The target is a bacterial tetratricopeptide repeat protein.

Target sequence: MKIWIMIALVFGFSLTSHAYTNTQPVPRDQAMTYIIKYSGSTTNAGKEKVLNQFDTLIRQHPDDIALRQLYSDLLIVDTRYDKAITQLNIINQDTQVPSLKLMECMLTERIKLPHNICYRDVISLFEKNNLKDFNYLLALHLGESPDFELHKKNWLETHTLSDEQKKVIALNPRALVNTYYP

Starting minibinder sequence: SLAELIIAVHNAAVYYADRDPELSRAIREVSQELAATGDERTYLRKMRRIANANPELDYIREMIDAL

Predicted complex (target, then binder):
Amino acid sequence: MKIWIMIALVFGFSLTSHAYTNTQPVPRDQAMTYIIKYSGSTTNAGKEKVLNQFDTLIRQHPDDIALRQLYSDLLIVDTRYDKAITQLNIINQDTQVPSLKLMECMLTERIKLPHNICYRDVISLFEKNNLKDFNYLLALHLGESPDFELHKKNWLETHTLSDEQKKVIALNPRALVNTYYP
Amino acid sequence: SLAELIIAVHNAAVYYADRDPELSRAIREVSQELAATGDERTYLRKMRRIANANPELDYIREMIDAL
Repeated sequence: MKIWIMIALVFGFSLTSHAYTNTQPVPRDQAMTYIIKYSGSTTNAGKEKVLNQFDTLIRQHPDDIALRQLYSDLLIVDTRYDKAITQLNIINQDTQVPSLKLMECMLTERIKLPHNICYRDVISLFEKNNLKDFNYLLALHLGESPDFELHKKNWLETHTLSDEQKKVIALNPRALVNTYYP
Repeated sequence: SLAELIIAVHNAAVYYADRDPELSRAIREVSQELAATGDERTYLRKMRRIANANPELDYIREMIDAL
């Protein structure tokens, strides 16, 4: 498996998460403890115990969006996509961050739920914010927008894509989601 | 952030478990050491060394540099 899949799964994910890094000090330190414990756990039972502790922390700080985003990221790593969608839905009600909405749409598709309206809505959100980055190109591809090929051409004339980004946008859009969220 | 790095590093260990088991094991050992000791400085040093030796983990090196 080529490096581009790891970068797309992790960097796209992590870069999206960086939009909400203003977690309060005390719950942030506790979330860090849980993330460290999760990463060191060797059993599914240990991982589940830590995820339950993190869920309790979220319930204690329900308005902390940055904290909730970290929990969502960990749920995705644990392949609990249905639970991650629940968290992202809550985040996206309070925010209008296009990359986070794109993530919610992709996970919705991954668990075989209706997603066409979701991709259309996230494309509009990128355009409303005048945000034409790689995630916008990815959203056009996943949404099968008629604008994708023209925008890709124009992007490549003015930007350099990494080898990994080139491989990602060359994938069939329906296969992309399973590549991001195996 | 360090939290996001730790998540990314764990995901790399999972990804390589079937693809490069030696690399996956090296990453998991560093993560387990962090969990046992809390020593973030040693964690960053050891993960940077792994990333420098493995070009496919250059994004990890970049995340470390961004701290």

All structures and binding changes here are computed predictions, unconfirmed by measurement.

## Mutant 1: A12L and Y59W

What A12L and Y59W are predicted to do to binding is leave it about as is, so neither is kept. Binder position 12 makes no steady contact either way. In helix 4, the larger W59 keeps the tyrosine's contact with target I7 and adds F11, but binder Y15 loses target M1, which may offset the gain.

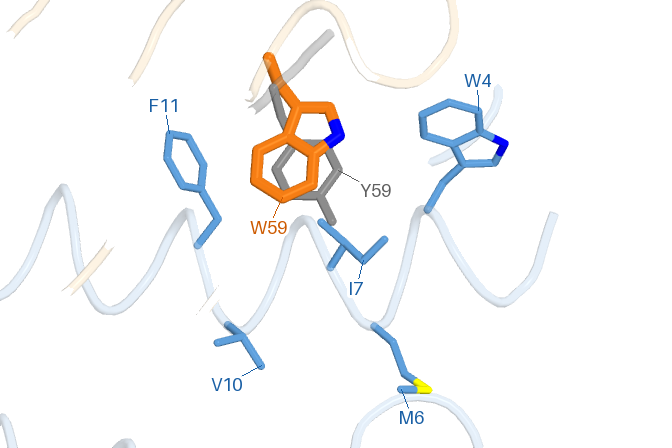
Y59W (old side chain gray, new orange) near target I7 and F11 (blue). Each close-up shows one of several predicted models, with close polar atoms joined by dashes; the text goes by what most predictions agree on, which may be fewer bonds.

## Mutant 2: Q32N

There is reason to expect that Q32N makes binding weaker, and it is dropped. Binder Q32, in helix 2, rests against target G40. Asparagine is one carbon shorter and may not reach, though the mutant's placement is too uncertain to tell.

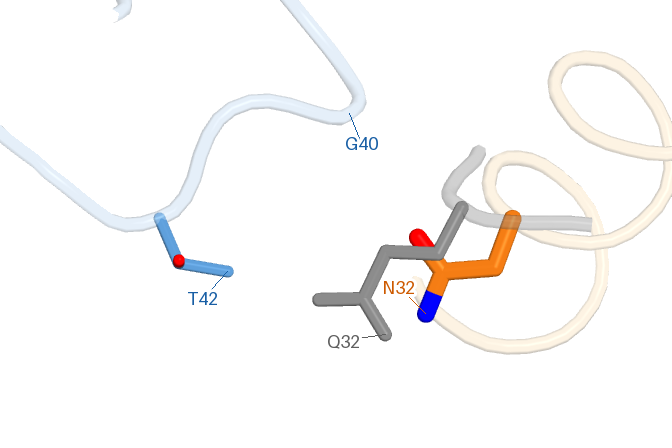
Q32N with target G40 and T42.

## Mutant 3: E4T and I7V

The model suggests that E4T and I7V leave affinity far lower than before. In binder helix 1, E4 only grazes target L70, while I7 packs against I35 and D73. Valine might underfill that space, but no reliable complex emerges and neither mutation is tested alone. Both are discarded.

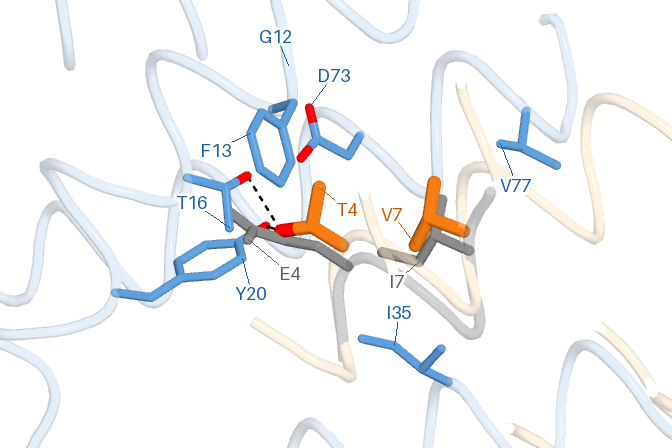
I7V and E4T, with target residues including I35, D73 and V77.

## Mutant 4: A3L and Y16F

What A3L and Y16F do to predicted binding is weaken it greatly, so neither stays. Binder A3 sits against target M32 and L70, whereas Y16 has no lasting contact. The mutant cannot be placed with confidence, perhaps because leucine crowds a spot suited to a methyl group.

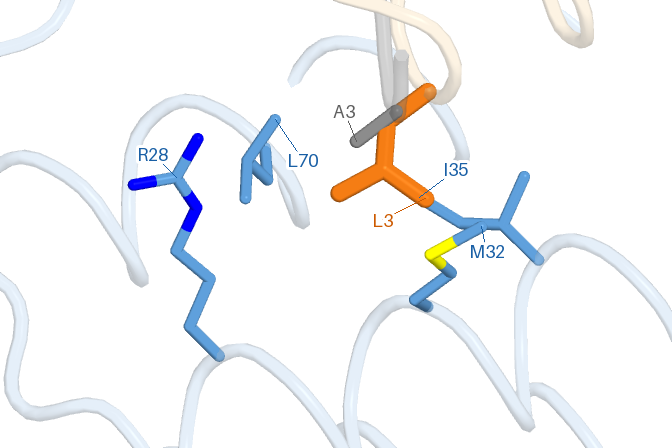
A3L near target M32, I35 and L70.

## Mutant 5: A35W and E56W

There is reason to expect that A35W and E56W make binding much weaker, and both are dropped. Binder A35, in helix 2, touches target I36, while loop residue E56 has no steady partner. Tryptophan may be too bulky at 35, but the binding mode is unresolved and either mutation could be responsible.

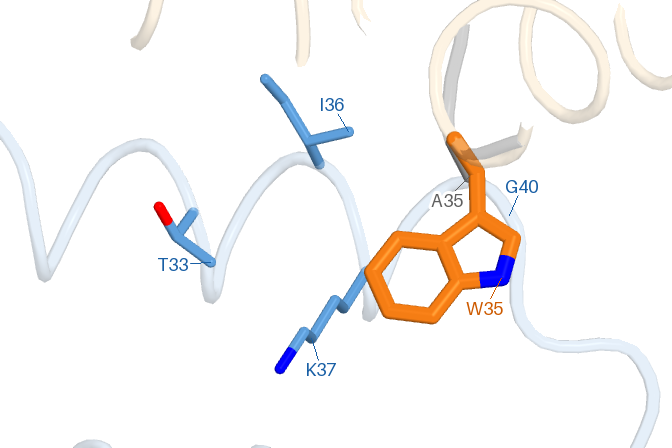
A35W laid onto the earlier pose, near target I36 and K37.

## Mutant 6: A3L and L57K

The model suggests that A3L and L57K leave affinity far lower, and the starting design remains the running best. Binder L57, in a loop, makes no consistent target contact. With a different companion mutation, A3L again yields no dependable pose, adding to the suspicion of crowding at target M32 and L70.

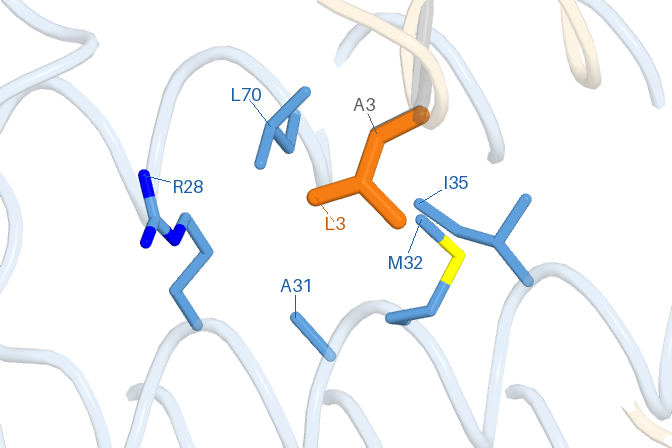
A3L near target A31, M32 and L70.

## Mutant 7: S31E

What S31E is predicted to do to binding is strengthen it greatly, making this the running best. Binder position 31, in helix 2, packs against target S39 before and after. The new contacts are elsewhere: binder H10 and R28 hydrogen-bond to the backbone of target S39, and H10 also bonds to target K47. The longer, negatively charged glutamate may help position these neighbours.

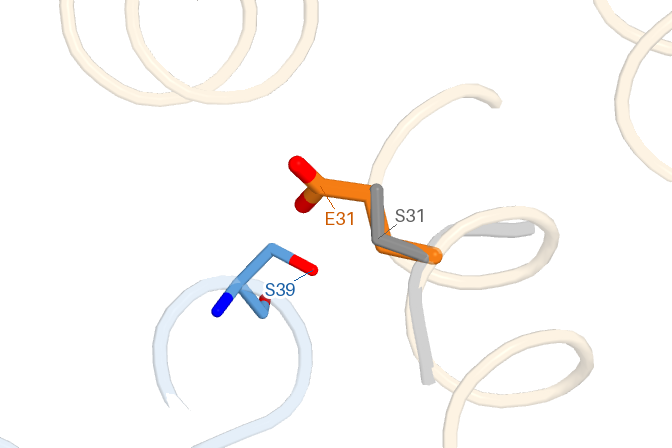
S31E beside target S39.

## Mutant 8: H10Q and N11F

There is reason to expect that H10Q and N11F make binding much weaker, so neither is retained. The binder adopts a different pose. Its Q10 trades the histidine's contacts with target Y38, S39 and K47 for F13, L70 and a hydrogen bond to D73. Its F11 leaves target W4 and V77 for a patch around M32 and I35. The new packing apparently cannot replace the original arrangement.

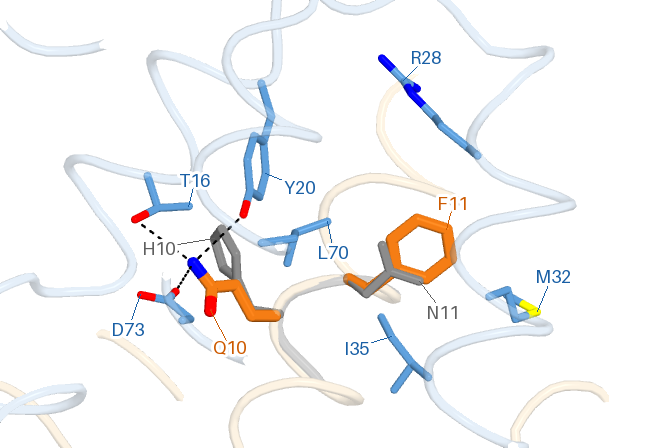
H10Q and N11F, with the old binder laid onto the new pose, near target M32, I35, L70 and D73.

## Mutant 9: L34W and Y59F

The model suggests that L34W and Y59F leave affinity far lower, and both are set aside. In the running best, binder L34 meets target I36 and binder Y59 meets target I5. Adding a bulky ring at 34 seems more disruptive than removing a hydroxyl at 59, but without a trustworthy structure this is conjecture.

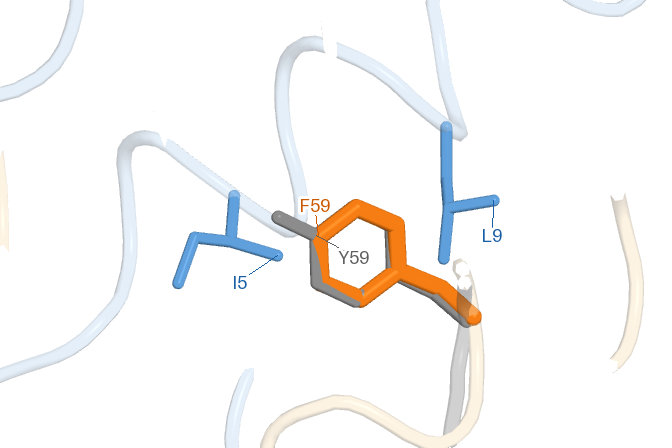
Y59F laid onto the earlier pose, near target I5 and L9.

## Mutant 10: L2F

What L2F does to modelled binding is weaken it sharply, so leucine stays. At the start of binder helix 1, both side chains pack against target M32. The contacts do not explain the loss, though a rigid ring may fit less well.

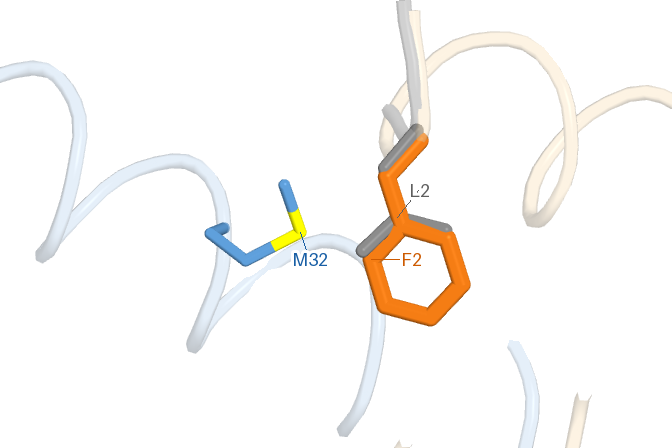
L2F beside target M32.

## Mutant 11: Y16L and L34V

There is reason to expect that Y16L and L34V make binding much weaker, and neither carries forward. Binder position 16 still lacks a steady contact. V34 keeps target I36, but the pose shifts and binder A35 joins it there. The shorter valine may alter how helix 2 sits, although Y16L could also contribute.

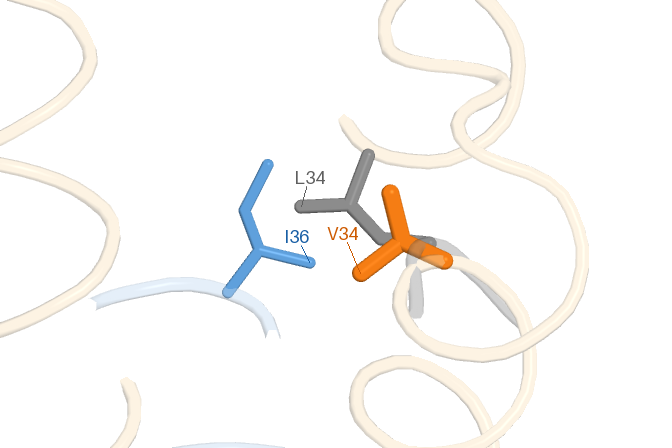
L34V beside target I36.

## Mutant 12: E31D

The model suggests that E31D leaves affinity far lower, so glutamate remains. Aspartate still touches target S39, but binder R28 loses its hydrogen bonds to the backbone of target S39 and S41. Since the charge is unchanged, side-chain reach probably matters.

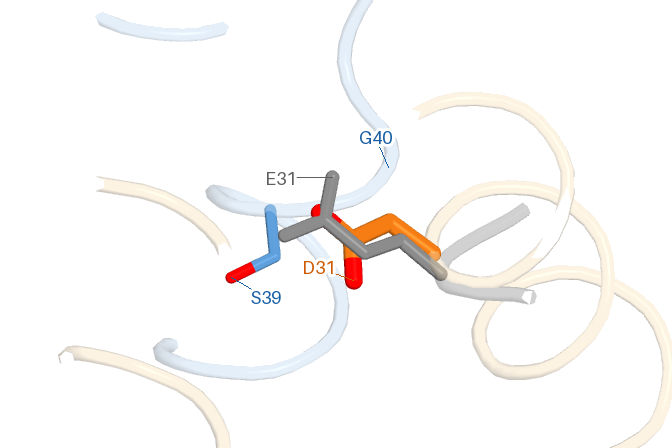
E31D near target S39 and G40.

## Mutant 13: I7L and N11S

What I7L and N11S are expected to do to binding is weaken it greatly, and both are dropped. As the pose shifts, binder L7 keeps target I35 and D73 and adds L74 and V77. Binder S11, smaller than asparagine, loses target W4 and only brushes V77. Broader packing at one position need not improve the whole interface.

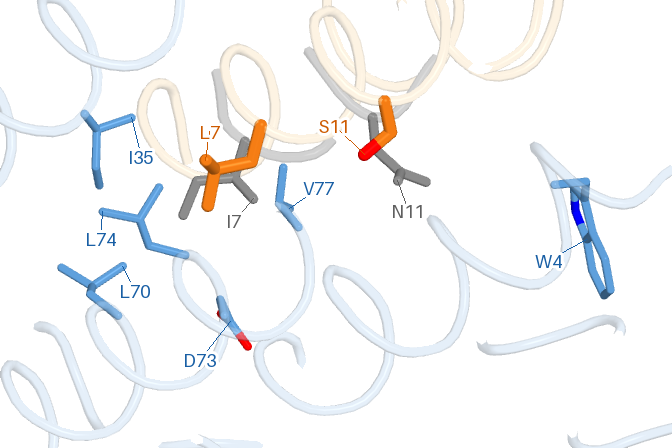
I7L and N11S near target W4, I35, D73, L74 and V77.

## Mutant 14: A3V and Y16E

There is reason to expect that A3V and Y16E make binding much weaker, so neither is kept. No convincing complex results. Even valine may be too large between target M32 and L70. However, binder Y16, despite lacking steady contacts, is also replaced only in mutants that fare badly, so the cause stays open.

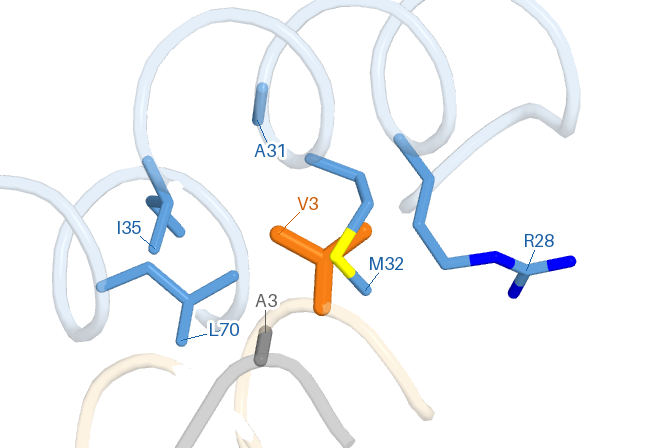
A3V laid onto the earlier pose, near target M32 and L70.

## Mutant 15: N11R and E31N

The model suggests that N11R and E31N leave affinity about where it was, and the running best is unchanged. In a shifted pose, binder R11 loses target W4, keeps V77 and hydrogen-bonds to the backbone of Y180. Binder N31 still touches target S39. Binder H10 gains target V77 but loses its bond to K47, and binder R28 loses its backbone bonds. The long arginine may compensate for these losses.

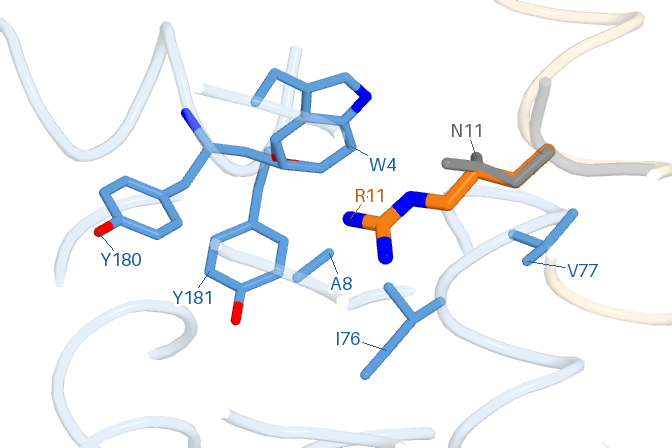
N11R near target W4, V77 and Y180.

## Mutant 16: E56P and A66G

What E56P and A66G are predicted to do to binding is strengthen it, and both are kept. Binder E56 now packs against target K2, which proline only skims. Position 66, near the end of binder helix 4, has no steady contact either way. Proline might stiffen the loop, but the contacts do not explain the gain or credit either mutation.

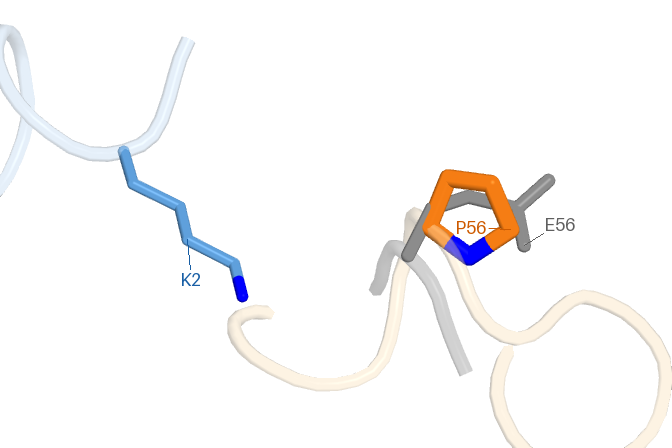
E56P beside target K2.

## What this target wants

The best design overall carries S31E, E56P and A66G. It has a confidently modelled interface and is predicted to bind far better than the start.

Final sequence: SLAELIIAVHNAAVYYADRDPELSRAIREVEQELAATGDERTYLRKMRRIANANPPLDYIREMIDGL

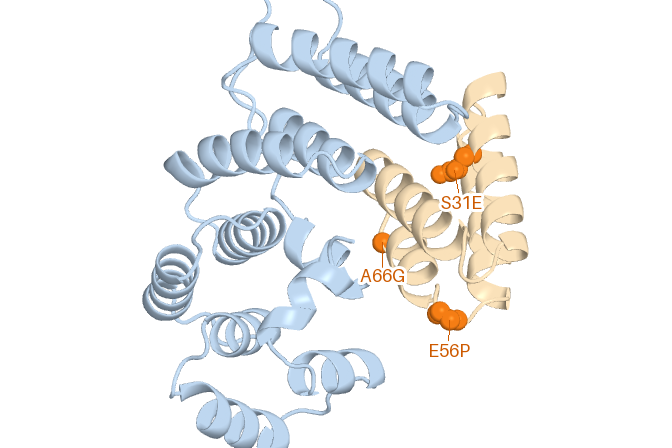
The final complex, with the target pale blue, the binder pale orange and changed side chains as orange spheres.

The predictions favor closely fitted nonpolar side chains on the target surface formed by M32, I35, I36 and L70. The binder supplies L2, a small A3, I6 and I7 from helix 1, and L34 from helix 2.

Beside this patch, they favor polar residues: binder H10 hydrogen-bonding to target K47 and the S39 backbone, E31 against target S39, and Q32 against target G40. Glutamate at 31 gives the clearest single gain. Binder N11 covers target V77 and Y59 meets target I5. Arginine and tryptophan, respectively, appear tolerable at those positions, each in one paired mutant. Proline at 56 with glycine at 66 is also favored.

The predictions argue against phenylalanine at binder position 2 and against shortening E31 or Q32 alone. Less certainly, since the mutations come in pairs, they discourage enlarging A3 or A35 and replacing I7, H10, Y16 or L34.